Interviewer: How does a small helical binder grip a surface where greasy side chains lie among lysines, arginines and glutamate? That is the problem at this site on ribosomal RNA small subunit methyltransferase G from Campylobacter jejuni.

The target's sequence is MIFKDYDFLQNYDLKNFEEKVKIYKELLSKFNRIHNLTHLKNIDENIFDSIKILDFYDFSKAKNIADIGSGAGFPAVFLAFLLQGNFHLFEPNPKKAAFLRTLKIECELSNLHIYKEKVQEYQNIFKADIITSRALMDVKPLLEICKNLKDENTVFILWKGSEIYQELENIKDYEIFENNLRKYCILK

The 66-residue starting binder is SEAEREIALDKDFLAFNQRFLPKVQQMLRDAGGNGEELKATIEGTRTYIVLAKQKIADAEAALAAQ

Folding the sequences together gives this model.
């Protein structure tokens, strides 16, 4: 994947991004020896899928981004490689959380914060400007577990497939952007 | 052999965690012993060392029994 060929990425530090992606891949390869952190067949396509949202939405004013069910770091880790805001990753699986903490240290990501708690159980002292999630749960349950993390200005950005249309039944204020089969749902 | 290659990869993972542990311990000392995230990282790294040692021991025993 040649990231510098994409116009929407030209204003980011792609050299730094590619260096951190290399570290990510090396660590993922090592940690997968002990557990299956991810079963993804094409890591590069999933990294691009994570950052493609930057073509559709401006993150530059967001100070706090919360990612729910971060897993092996998709999408939040790769966004954090490019962006300056504080990324709060909620991953209750201890093995995945340990991988993310190791990655934070090896990539020197002071703006990445990893939480072992489920988001609904965390006593939040901040409100998120953006809440991200990829394939964790249906939209309406996700909104419910995040109710203490959001305020009137909070935007949800969800990585979905065709299921998004059924999940948005009776929800009014959203936009959907597409890349191939991927749906990026921006919900207020 | 394939078994020997798998053991070597497990030893590489073990070696990484054995080098990483003192690095994080120093980071915690530099922070004055305060840092819940650093403490969690240390505990996770210790767990990986234990798991890798067990996996290697089991694999070496299986290879020796052939």

Designer: Every structure and binding change here is computed, and none is measured in a lab. The binder lays two helices across the site. Its F13, F16, F20 and Y48 cover a largely hydrophobic patch that includes target F31, I34 and I105, while charged side chains pair with target K30, R33, K104 and E106.

Interviewer: After N17F, in the first helix, does the binder attach better?

Designer: Yes, it is predicted to attach better, and this variant becomes the reference. The asparagine only grazes target F31, whereas phenylalanine rests against it. Binder F13 loses touch with that ring and binder Y48 loses its hydrogen bonds, but a nonpolar side chain beside this patch seems worth the trade.

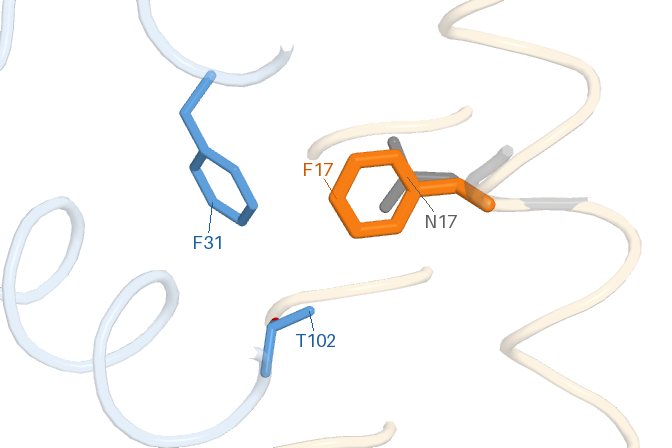
N17F beside target F31 and T102, with the old side chain gray, the new one orange and target residues blue. In every panel, a dashed line is a polar contact in that particular model; the text follows the consensus of the predictions, so the two can differ.

Interviewer: Judge A59G, in the second helix. Does binding drop?

Designer: Yes, predicted binding drops. Neither residue holds a steady contact with the target, and packing shifts only modestly elsewhere. Glycine may loosen the helix, though the contacts don't settle the cause.

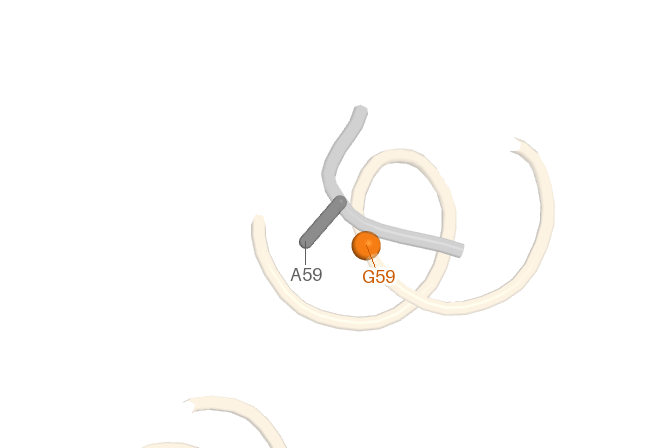
A59G, with no target residue near enough to draw.

Interviewer: Is the F17L variant a stronger binder?

Designer: Yes, stronger in the prediction, so it becomes the reference. Leucine gives up steady contact with target F31, but binder F13 returns to that ring. Binder Y48 leaves target H35, settles against target K95 and regains its hydrogen bond to that residue's backbone. I infer that leucine keeps the position nonpolar while leaving its neighbours room.

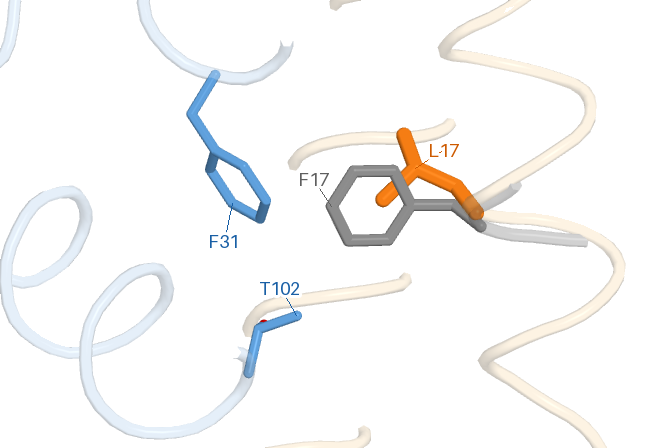
F17L near target F31 and T102.

Interviewer: With A40K in the second helix, would binding suffer?

Designer: No, it is expected to hold steady, so alanine stays. Both residues lie against target R101. Lysine brings a like charge close, but its flexible chain may let the charges avoid each other.

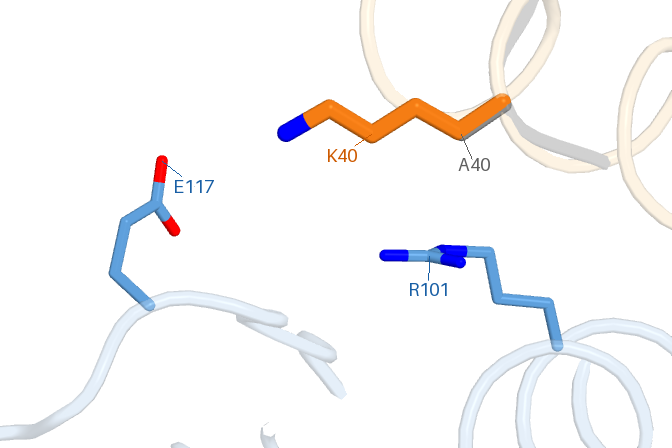
A40K near target R101 and E117.

Interviewer: I only have budget for improvements. Does F16L, in the first helix, qualify?

Designer: It doesn't; predicted binding is flat. Phenylalanine spans target L27, K30, T102 and E106, while leucine reaches only K30, and binder D12 loses its salt bridge. That broad coverage apparently matters less than it looks.

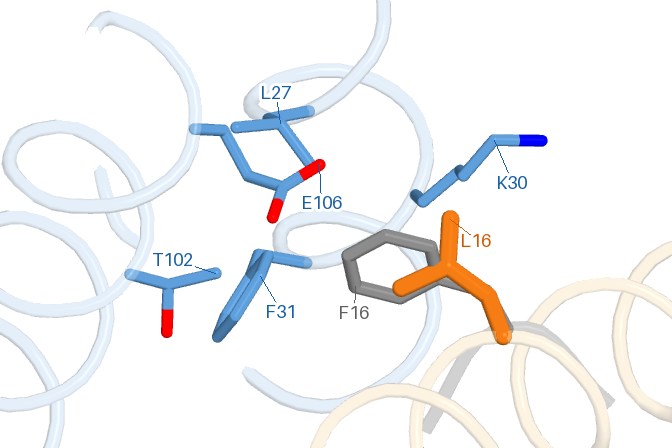
F16L among target L27, K30, F31, T102 and E106.

Interviewer: Does D12L, a turn earlier, make the binder attach better?

Designer: No, it is modelled to attach about as before. The aspartate's salt bridge to target K30 disappears, and leucine finds no lasting partner. Water competes for exposed charges, which may explain why the bridge is dispensable.

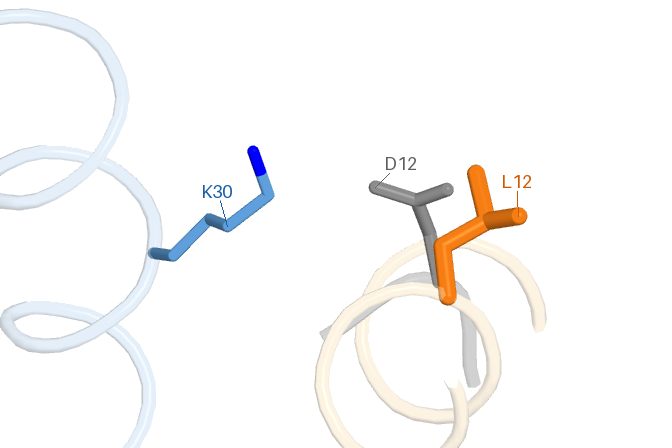
D12L beside target K30.

Interviewer: What about A52K, in the second helix? Does binding fall?

Designer: Yes, predicted binding falls sharply. Alanine just brushes target I34, while lysine puts a positive charge near target R33. Binder E6 loses its backbone hydrogen bond with R33, and binder Y48 trades its bond to the target K95 backbone for one to target H35. Repulsion and added bulk could both contribute.

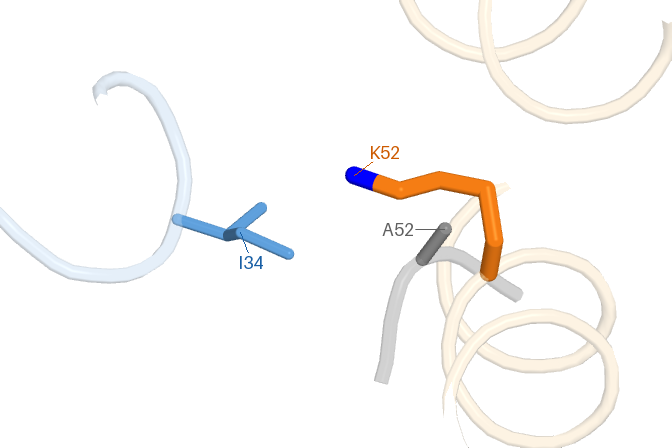
A52K beside target I34.

Interviewer: Is A40S a stronger binder?

Designer: No, it is predicted to bind about as well. Serine sits against target R101 just as alanine does. With lysine also neutral, this position seems undemanding.

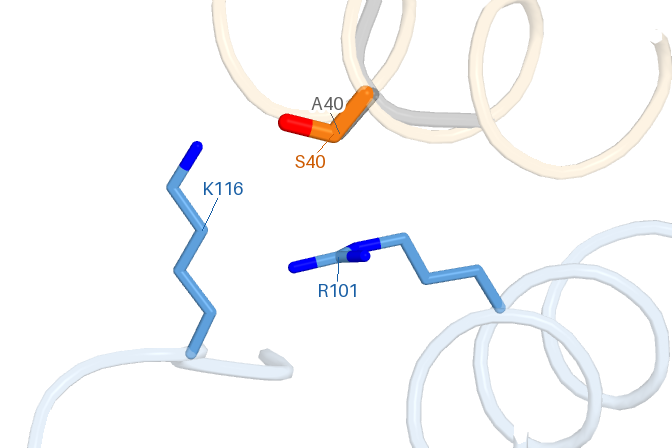
A40S near target R101 and K116.

Interviewer: Would V24F, in the first helix, hurt binding?

Designer: Yes, modelled binding suffers badly. Valine fits against target I105, and phenylalanine reaches target R101 as well. But binder M27 comes off I105, binder D12 and K23 lose their salt bridges, and the second helix picks up target P94 and K116. The ring seems too large, pushing the binder into a different pose.

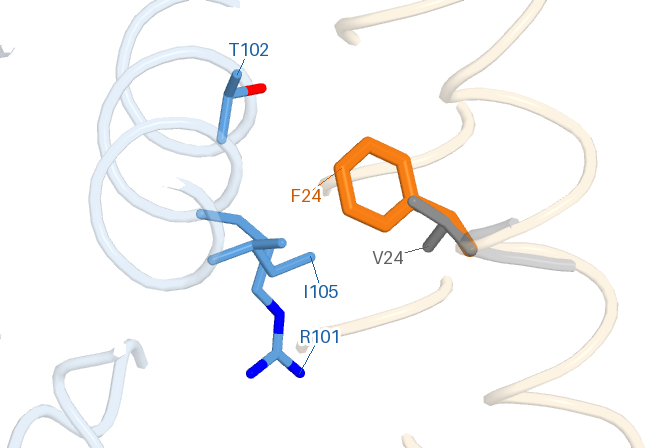
V24F near target R101, T102 and I105, with the old binder superimposed on the new pose.

Interviewer: Does F20W, a turn earlier, earn a place in my budget?

Designer: It doesn't; predicted binding goes down. Tryptophan covers target T102, I105 and E106 just as phenylalanine does, but binder F16 loses T102 and E106, and binder D12 loses its salt bridge. The larger ring probably crowds its neighbour.

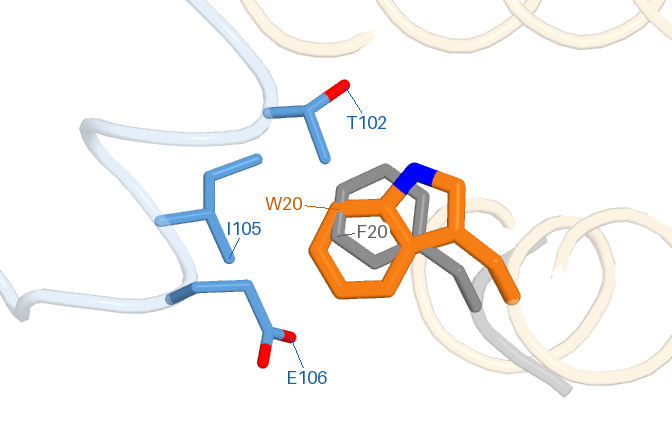
F20W against target T102, I105 and E106.

Interviewer: And does the binder attach better after F20L?

Designer: No, the prediction is about as before, and phenylalanine stays. Leucine keeps target T102 but lets go of I105 and E106. This spot appears to accept shrinking more readily than growth.

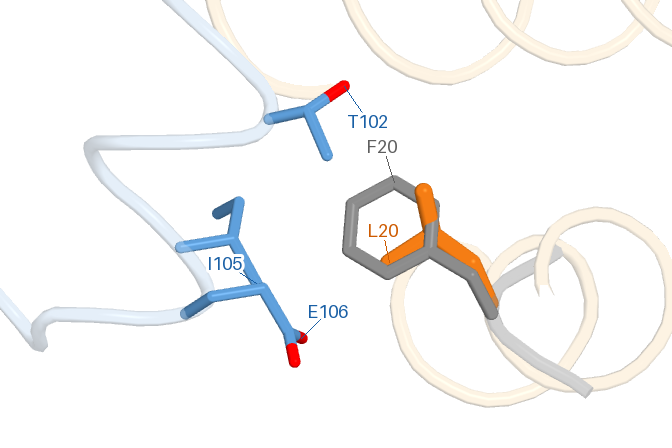
F20L near target T102, I105 and E106.

Interviewer: Judge D10L, early in the first helix. Does binding drop?

Designer: No, computed binding holds steady. Leucine only skims target R33 and I34, so the aspartate's salt bridge to R33 goes, along with binder E6's backbone hydrogen bond. E6 still pairs with the arginine's charge, which may be enough.

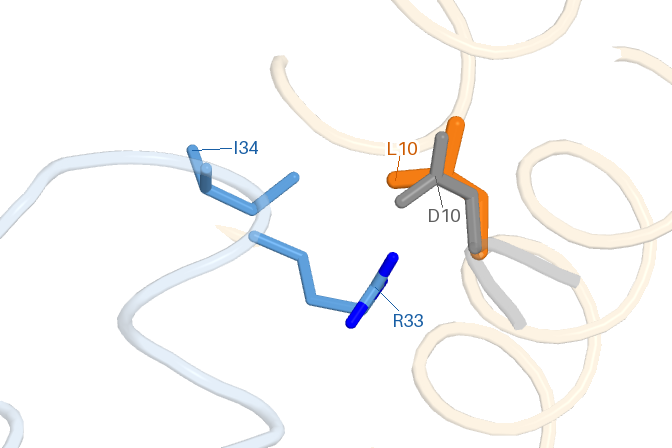
D10L beside target R33 and I34.

Interviewer: Does F16H make a stronger binder?

Designer: No, it is expected to bind about as well. Histidine exchanges the phenylalanine's broad packing for a hydrogen bond to target E106, while binder K23 loses its salt bridge to that glutamate. As with leucine, the position seems forgiving.

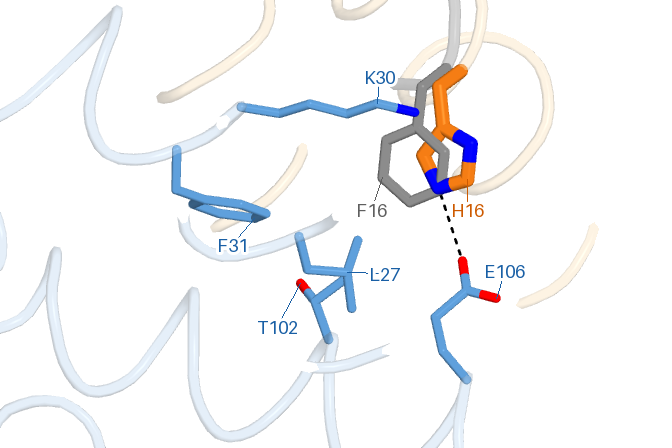
F16H among target L27, K30, F31, T102 and E106.

Interviewer: If E6D were made, near the binder's N-terminus, would binding suffer?

Designer: No, it would hold steady, by the prediction. The shorter acid keeps both the salt bridge and the backbone hydrogen bond with target R33, and also nestles against it. Either length seems to serve.

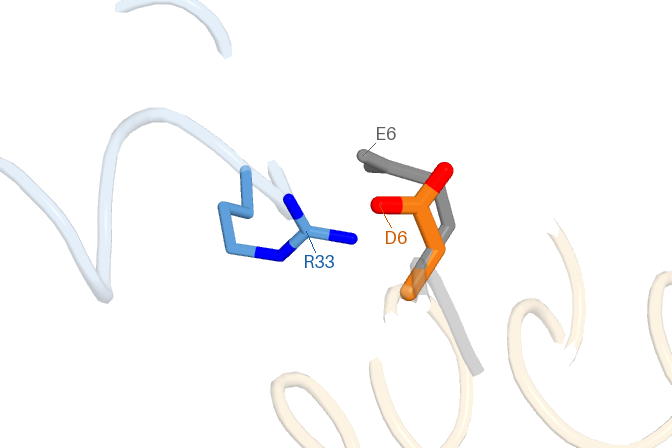
E6D beside target R33.

Interviewer: Does F13L, in the first helix, qualify as an improvement?

Designer: It doesn't; modelled binding is flat. Leucine keeps target K30 and I34 but loses F31. Binder F16 and L17 move onto that ring, plausibly making up the difference.

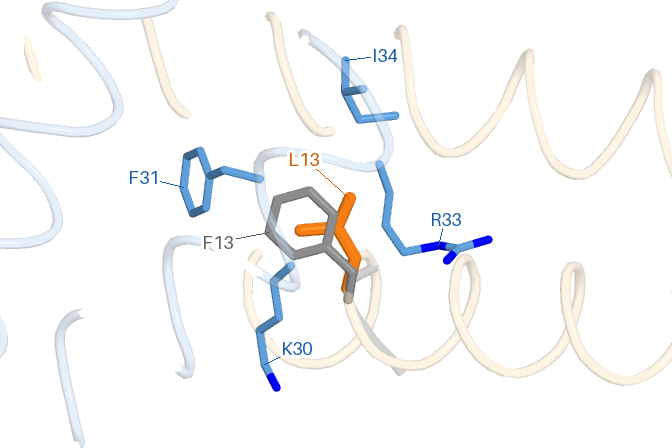
F13L among target K30, F31, R33 and I34.

Interviewer: After L51F, in the second helix, does the binder hold on better?

Designer: No, about as before in the prediction. Both side chains touch target I34, and the ring swaps target K95 for H35, apparently an even exchange.

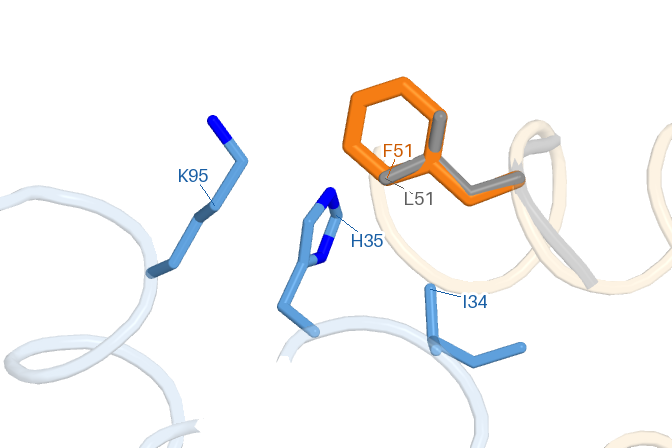
L51F near target I34, H35 and K95.

Interviewer: Does binding drop with F20Y?

Designer: Yes, it is predicted to drop. Tyrosine keeps the phenylalanine's contacts with target T102, I105 and E106, and binder E37 loses its packing against target R101. That hardly explains the decline, but the hydroxyl gains no hydrogen bond to the target. Like tryptophan, tyrosine may be too large or too polar here.

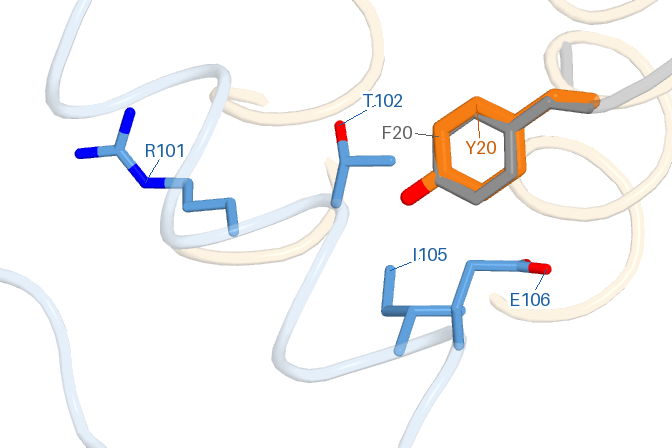
F20Y near target R101, T102, I105 and E106.

Interviewer: Which design comes out best overall?

Designer: The starting binder with N17L, reached by way of phenylalanine. It is predicted to bind far better than the start, with a confidently modelled interface.

Its sequence is SEAEREIALDKDFLAFLQRFLPKVQQMLRDAGGNGEELKATIEGTRTYIVLAKQKIADAEAALAAQ

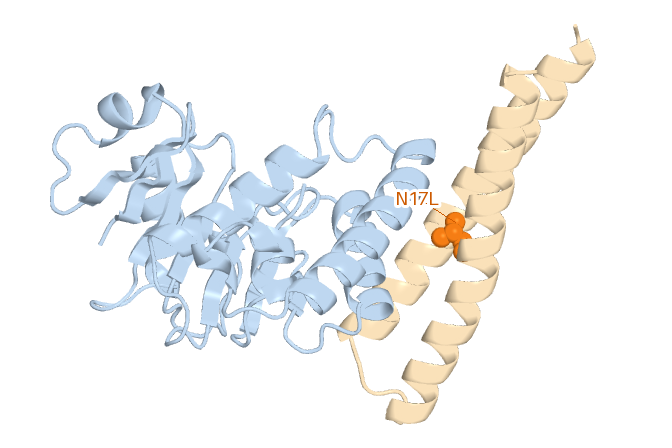
The final complex, with the target pale blue, the binder pale orange and the changed side chain, L17, as orange spheres.

Interviewer: So what does this target want from a binder?

Designer: The predictions favor well-fitted nonpolar side chains on its hydrophobic patch. Binder F13 and Y48 cover target F31 and I34, while binder F20, V24, M27 and T41 surround target I105. Position 17 does best with leucine, perhaps by letting its neighbours seat properly. Position 20 takes phenylalanine or leucine, and positions 13, 16, 40 and 51 accept the substitutions tried.

Around the patch, binder E6 and D10 pair with target R33, D12 with target K30, K23 with target E106, and E37 with target K104. The bridge from either D10 or D12 can go at no clear predicted cost. Y48 and E37 also hydrogen-bond to the target's backbone, though neither is varied here.

Above all, the predictions favor avoiding a bulky ring at binder position 24 and lysine at 52, near target R33. They also count against tryptophan or tyrosine at 20 and glycine within the helix at 59.